The starting design is an 87-residue minibinder that lies along an edge strand and a neighbouring helix of its target, a bacterial acylphosphatase.

Target sequence: MTTAIHCLVRGQVQGVGYRAWCQGEAVTRGLSGWVRNRQSGDVETVLAGPSDIVNEMLAALWSGPAGASVSAVEGTPTEERPRGDFHVRPTV

Starting binder sequence: SPPSEDEVITVTLETPEGKKAAFVVPANGETVVSPRVARILKEAAGVRDGDYTVLAPPAYTADVRFSGDRLVITARYDERLAELARQ

Structure prediction before any mutation:
């Protein structure tokens, strides 16, 4: 059972290595998708894979790398269906 | 329309401090989240039994409780709520 979720990670989450950490965690779990910074200050990510693994990743986003301080992990279903690897995308 | 057996929805816990934590759950059933994930949420998000609001998509209700080191999430489609959402 696979799913794809679009997430916004809010808090002190930019400038602390969050995107690289997120990519590493997603790759370790075998998830597809991407992560990027938003000009709002949020980190935006799409996570795709088995729903139990996606839930593990959603929880992991609360920890982040050293220096991160997460105040929200908001998510909505997405029609996007990334496949293969997990990428860092340009800031928008 | 009522969900199929393999559909999932996203639910969000919101604490009184305004922290929000999203989960992916079966639309018509329950999920027991592993003890590791439950500990992360208790520590990182400050989520505790009874101290949060559970937000679900229109037409659904959801319940989240911590039972020791487990997090149990239950979602249910509600036809009355589905009718209200169409108005």

The binder's second strand pairs with the target's sheet, with backbone hydrogen bonds from Lys20 and Ala22 to target Val73. Beside it, Thr10 of the binder's first strand rests on target Ile5 and Pro77. The binder's first helix covers the target's helix: Val37, Ile40 and Leu41 gather around target Ala59, while Ala44 and Ala45 meet target Trp62.

All structures and changes in binding here come from computation, not experiment. Each variant is built on and compared with the best design so far, called the template.

## Variant 1: Thr10→Val

Thr10→Val, in the binder's first strand, has a large positive predicted effect. Valine has nearly the shape of threonine, with a methyl group in place of the hydroxyl. It keeps the contacts with target Ile5 and Pro77 and adds Gly75 and Thr76, which suggests that a fully nonpolar side chain settles more closely into this patch. Binder Lys20 also gains a backbone hydrogen bond to target Ser71. Val10 enters the template.

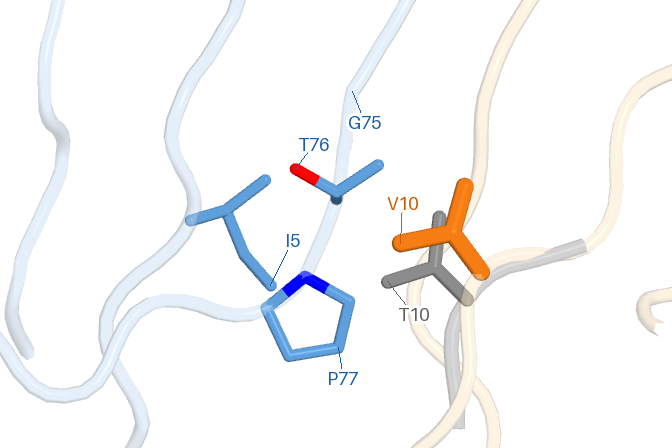
Thr10→Val, with the old side chain in gray, the new one in orange, and target Ile5, Gly75, Thr76 and Pro77 in blue. Only one of the repeated predictions is pictured each time, with dashes for its possible hydrogen bonds; a bond that most other predictions lack is treated as absent in the text.

## Variant 2: Arg36→Trp

For Arg36→Trp, in the first helix, the predicted effect is negative. Arginine sits close to the like charge of target Arg29, and tryptophan removes that pairing while packing against target Ala60. Relieving an apparent repulsion is not enough, perhaps because a flexible, charged side chain suits this polar surface better than a large ring.

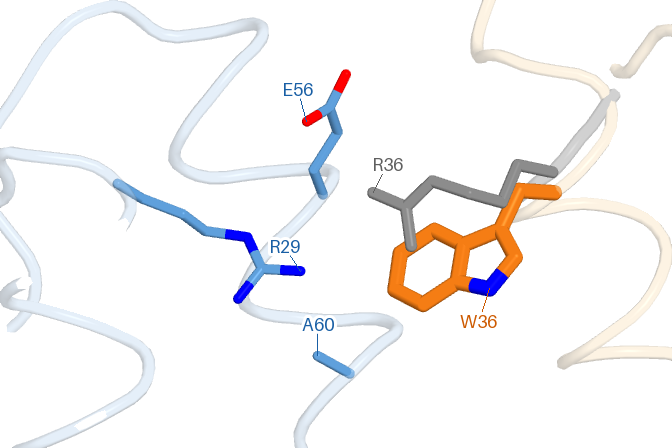
Arg36→Trp beside target Arg29, Glu56 and Ala60.

## Variant 3: Gly18→Leu

The predicted effect of Gly18→Leu, in the second strand, is negative. Both residues only graze target Ser71, so the contacts do not explain the result. Glycine may permit a backbone shape that leucine adopts less easily.

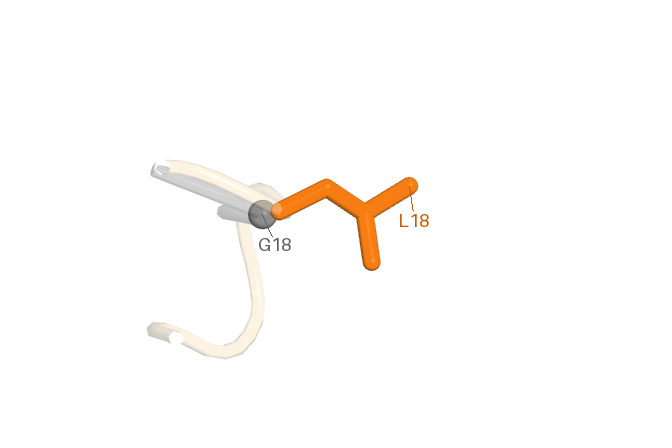
Gly18→Leu, with no target residue near enough to draw.

## Variant 4: Ala22→Tyr

Ala22→Tyr, further along the same strand, has a strongly negative predicted effect. Tyrosine lies against target Val73, Glu74 and Gly75, but alanine's backbone hydrogen bond to Val73 is gone. Binder Val10 also loses target Ile5, Gly75 and Thr76. The ring probably wedges the strands apart, costing more than its own packing supplies.

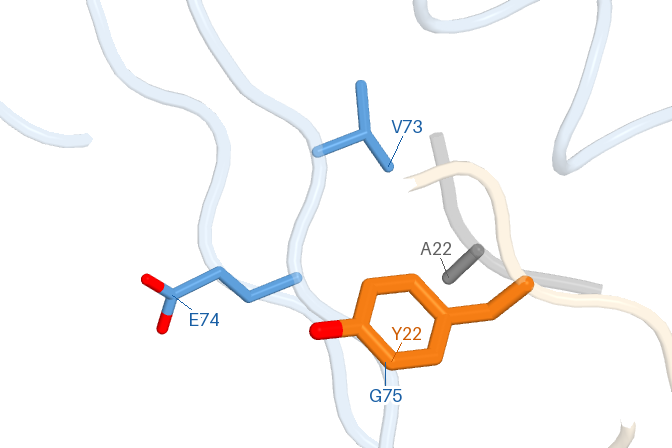
Ala22→Tyr with target Val73, Glu74 and Gly75.

## Variant 5: Lys20→Thr

With Lys20→Thr, the predicted effect is large and negative. This second-strand position keeps its backbone hydrogen bonds to target Ser71 and Val73, but no longer packs against target Glu74. Threonine generally suits strands, so the likely loss is lysine's reach and positive charge beside an acidic partner.

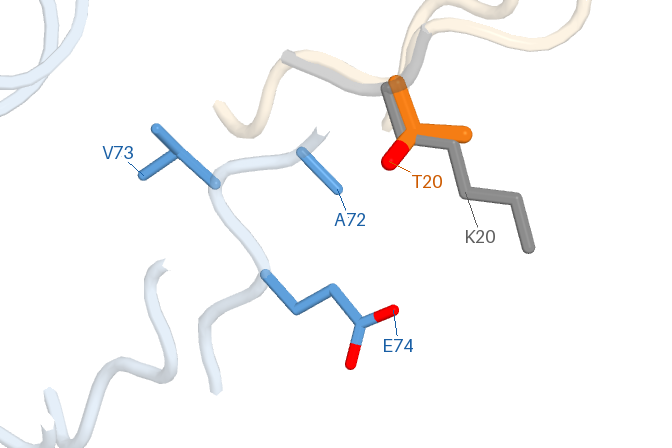
Lys20→Thr opposite target Ala72, Val73 and Glu74.

## Variant 6: Ala44→His

Ala44→His, in the first helix, gives a positive predicted effect. Alanine reaches only target Trp62, whereas histidine also meets target Ser63. A polar ring plausibly suits a surface where an aromatic side chain adjoins a hydroxyl. The gain comes despite the loss of the backbone bond between binder Lys20 and target Ser71. His44 joins Val10 in the template.

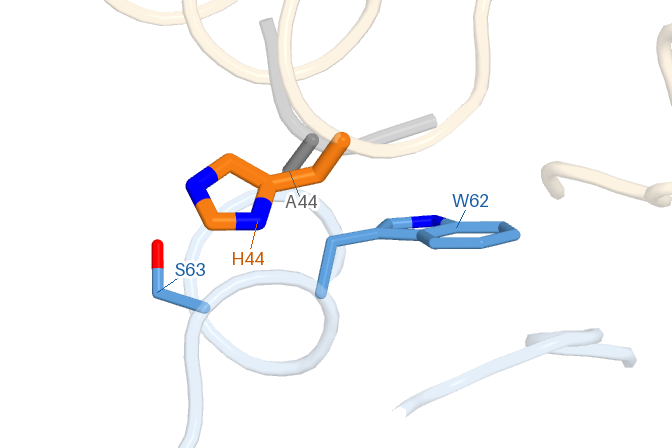
Ala44→His next to target Trp62 and Ser63.

## Variant 7: Thr31→Val

In the third strand, Thr31→Val has a negative predicted effect. Neither residue does more than brush target Asn55. Elsewhere, binder Leu41 shifts from target Trp62 to Ala59, and binder His44 loses target Ser63, although the local contacts do not show why. The exchange that helps at position 10 does not transfer to a site with no nonpolar target patch to meet.

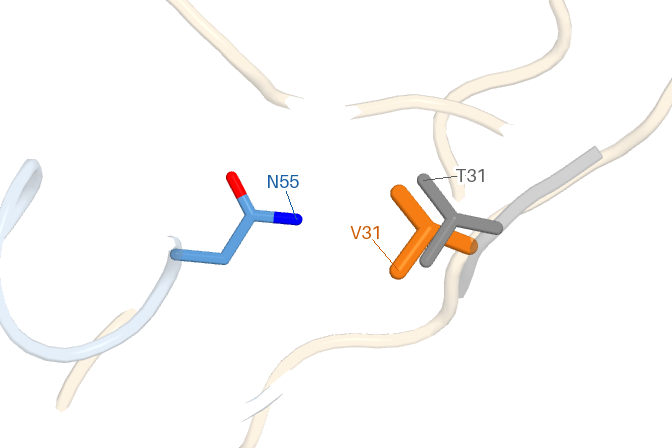
Thr31→Val near target Asn55.

## Variant 8: Ala45→Glu

The predicted effect of Ala45→Glu, in the first helix, is strongly negative. Alanine sits against target Trp62, while glutamate finds no lasting partner. Further back along the helix, binder Arg36 loses the salt bridge it makes to target Glu56 in the current template, and binder Val37 also leaves Glu56. A charge that is hard to bury beside tryptophan may displace the whole helix.

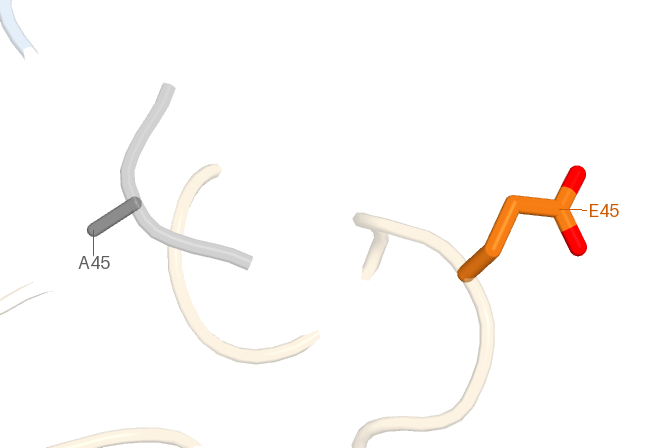
Ala45→Glu, with the old binder overlaid on the new pose and no target residue close enough to draw.

## Variant 9: Lys20→Arg/Ala22→Lys

Together, Lys20→Arg/Ala22→Lys have a large negative predicted effect. Lys22 forms a salt bridge with target Glu74, but Arg20 only skims the target, and both positions lose their backbone hydrogen bonds to target Val73. Binder Val10 also parts from target Ile5 and Gly75. Neither edit can be blamed alone, but a new salt bridge appears to be poor compensation for lost strand pairing.

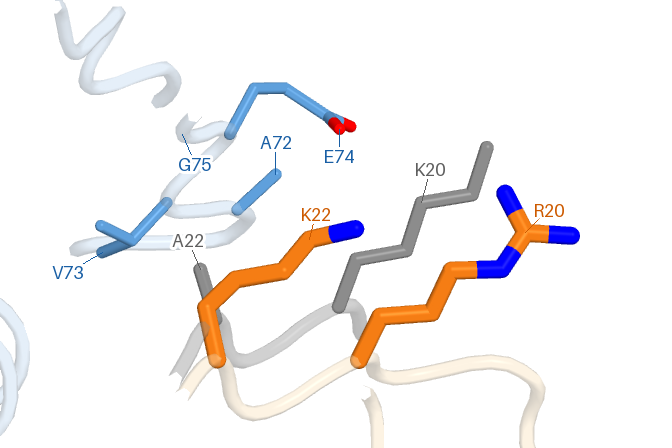
Lys20→Arg/Ala22→Lys along target Ala72, Val73, Glu74 and Gly75.

## Variant 10: Arg36→Ala

Arg36→Ala has a negative predicted effect. Shortening this helix side chain removes the like charge near target Arg29, but also the salt bridge to target Glu56. New hydrogen bonds from binder Thr31 and Ser34 to the target's helix do not make up the difference. Since tryptophan also falls short here, arginine seems to contribute more than its repulsion costs.

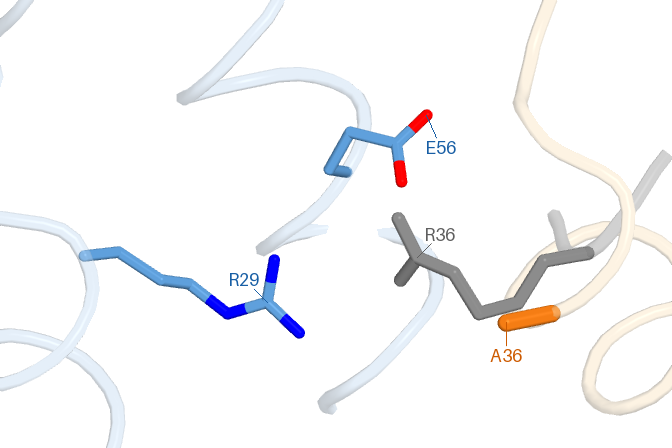
Arg36→Ala with target Arg29 and Glu56.

## Variant 11: Val24→Tyr

For Val24→Tyr, in the second strand, the predicted effect is strongly negative. Valine touches target Ile5 and bonds through its backbone to target Asn55. Tyrosine keeps both, adds packing against target Thr3, Ser51 and Val54, and hydrogen-bonds to the target backbone at Ala4 and Ile5. Binder Arg36, however, loses its salt bridge to target Glu56. The contacts hardly explain so large a drop, though fitting the rigid ring may strain the rest of the interface.

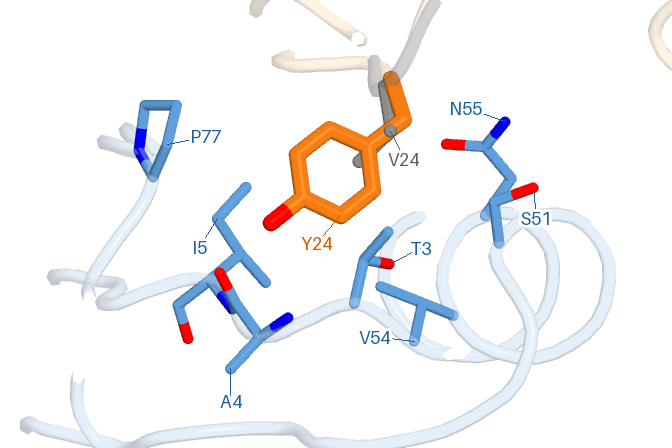
Val24→Tyr among target Thr3, Ala4, Ile5, Ser51, Val54, Asn55 and Pro77.

## Variant 12: Lys19→Gln/Ala45→Leu

The pair Lys19→Gln/Ala45→Leu yields a negative predicted effect. In the second strand, Lys19 lies against target Trp62 and Ser71, and glutamine retains only Ser71. In the helix, leucine meets target Trp62 as alanine does, with no new partner. The cost could come from removing lysine's long chain from the aromatic ring, from crowding by leucine, or from both.

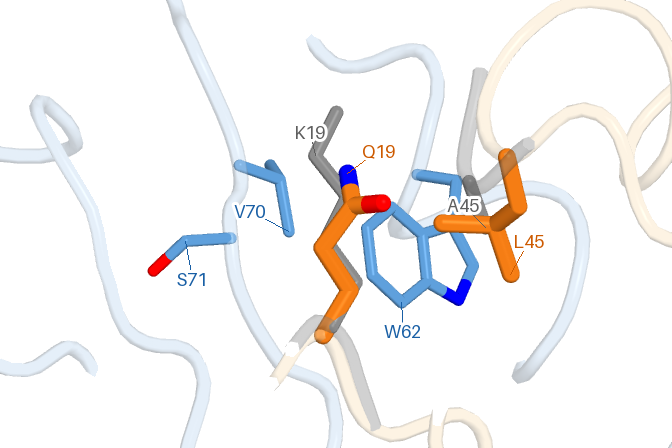
Lys19→Gln/Ala45→Leu around target Trp62, Val70 and Ser71.

## Variant 13: Ala22→Asp

Ala22→Asp carries a large negative predicted effect. Aspartate hydrogen-bonds to the backbone of target Gly75, but the strand-pairing bond to target Val73 disappears, and binder Val10 loses target Ile5, Gly75 and Thr76. Repulsion from target Glu74 may contribute. However, uncharged tyrosine causes the same losses, which points to a lack of room as the shared problem.

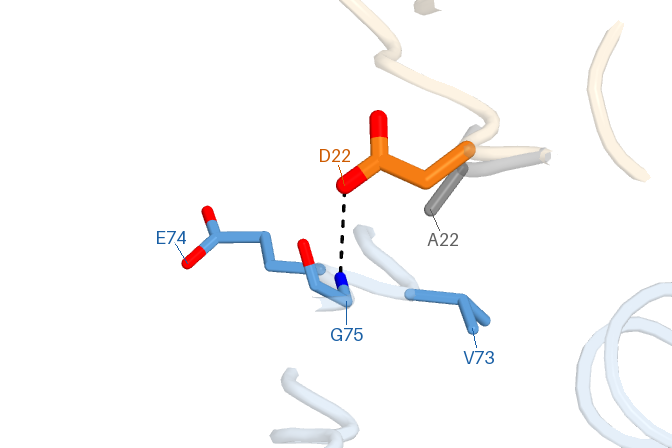
Ala22→Asp facing target Val73, Glu74 and Gly75.

## Variant 14: Ser4→Asp

The predicted effect of Ser4→Asp, in a loop near the binder's amino terminus, is essentially neutral. Neither side chain stays in contact with the target. Binder Lys20 regains its backbone bond to target Ser71 without evident benefit, and the template keeps Ser4.

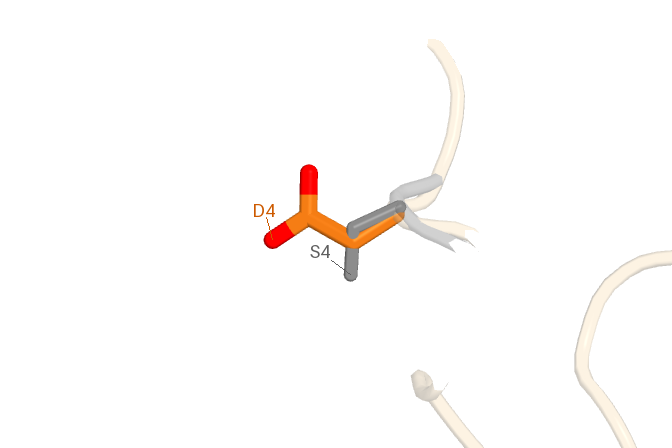
Ser4→Asp, with no target residue within drawing range.

## Variant 15: Val24→Gln/Val33→Leu

With Val24→Gln/Val33→Leu, the predicted effect is positive. Gln24 gives up valine's contact with target Ile5, hydrogen-bonds to target Thr3 and Ser51, and packs against target Val54, keeping the backbone bond to Asn55. In the loop before the helix, Leu33 reaches target Asn55, where valine has no lasting contact. Binder Phe23 also gains target Asn55 and Leu58.

Flexible glutamine may satisfy the nearby hydroxyls without tyrosine's bulk, and leucine may fill a gap, but their contributions cannot be separated. Both edits pass into the template.

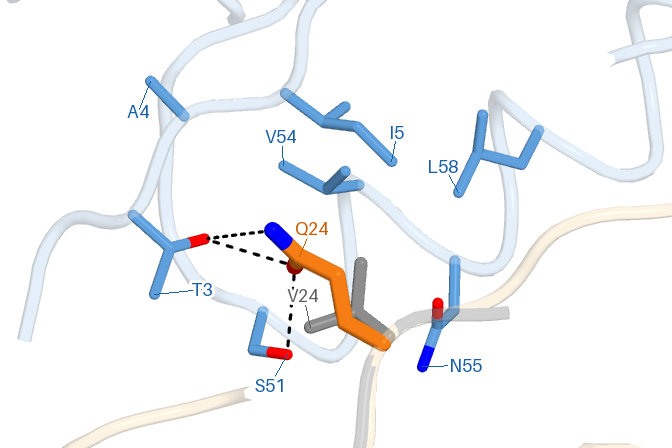
Val24→Gln among target Thr3, Ala4, Ile5, Ser51, Val54, Asn55 and Leu58.

## Variant 16: His44→Arg

His44→Arg has a roughly neutral predicted effect. Arginine covers target Trp62 and Ser63 just as histidine does, suggesting that reaching across this surface matters more than having a ring. His44 stays in the template.

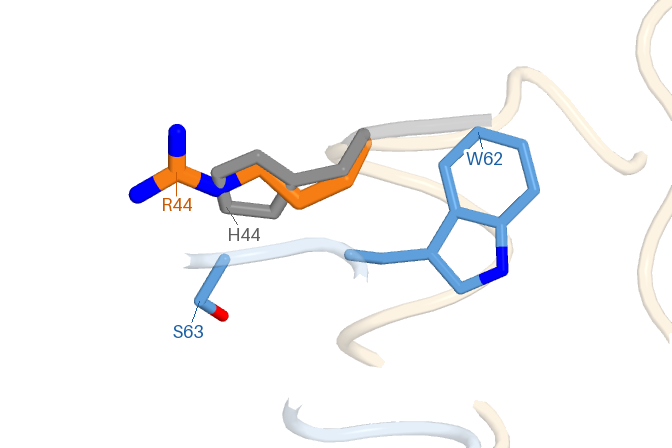
His44→Arg beside target Trp62 and Ser63.

## Variant 17: Val10→Met/Val37→Leu

For Val10→Met/Val37→Leu, the predicted effect is negative. Met10 keeps target Ile5, Gly75 and Pro77 but loses Thr76, while Leu37 meets target Glu56 and Ala59 as before. Nearby contacts rearrange, and binder Gln24 loses its hydrogen bond to target Ser51. Both edits preserve nonpolar character, so a poorer fit at one or both sites is the likely cause.

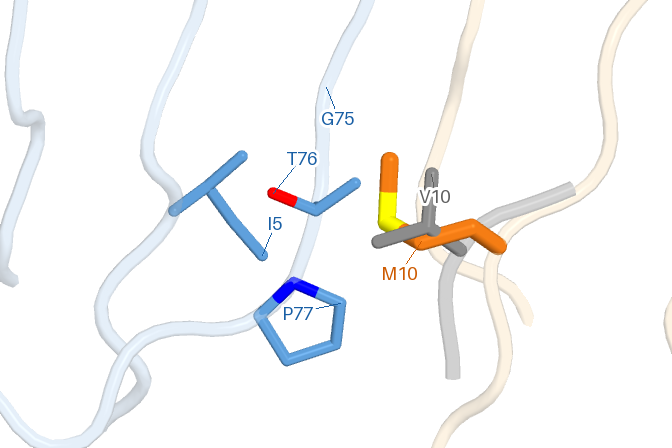
Val10→Met against target Ile5, Gly75, Thr76 and Pro77.

## Variant 18: Leu33→Tyr/Val37→Phe

Leu33→Tyr/Val37→Phe has a strongly negative predicted effect. Tyr33 still touches target Asn55, and Phe37 keeps target Ala59 while trading Glu56 for Asn55. Binder Phe23, though unedited, loses target Asn55, Leu58 and Ala59. One or both new rings probably hold it away from the target's helix.

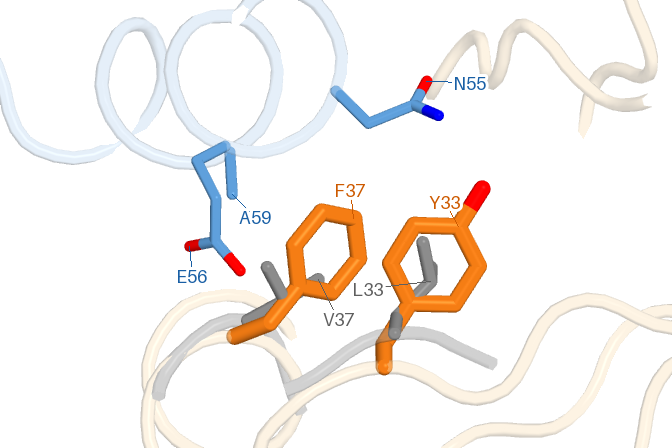
Leu33→Tyr/Val37→Phe with target Asn55, Glu56 and Ala59.

## The final design and what the target wants

The best design overall is variant 15, which carries Thr10→Val/Val24→Gln/Val33→Leu/Ala44→His. Relative to the start, the predicted effect on binding is large and positive, and the modelled interface is a confident one.

Final binder sequence: SPPSEDEVIVVTLETPEGKKAAFQVPANGETVLSPRVARILKEHAGVRDGDYTVLAPPAYTADVRFSGDRLVITARYDERLAELARQ

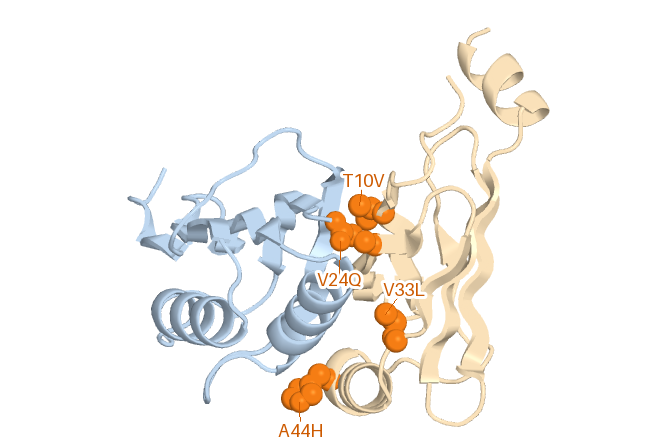
The final complex, with the target in pale blue, the binder in pale orange and the side chains that differ from the start as orange spheres.

Along the target's edge strand, the predictions favor close backbone pairing of binder positions 20 and 22 with target Val73. That goes with a small alanine at 22, a long, positive lysine at 20 beside target Glu74, and a compact, nonpolar valine at 10 on target Ile5 and Pro77.

Around target Trp62, they favor lysine at binder position 19, alanine at 45, and a longer polar side chain at 44, either histidine or arginine, that also reaches target Ser63. Near target Asn55 and Glu56, they favor the binder's Gln24 and Leu33 as a pair, a modest valine at 37, and arginine at 36 despite the like charge nearby.

The predictions argue against enlarging position 22, shortening 20 or placing an acid at 45, and against aromatic rings at 24 or at 33 and 37 together. They favor added contacts where the strand pairing and the neighbouring packing remain largely intact.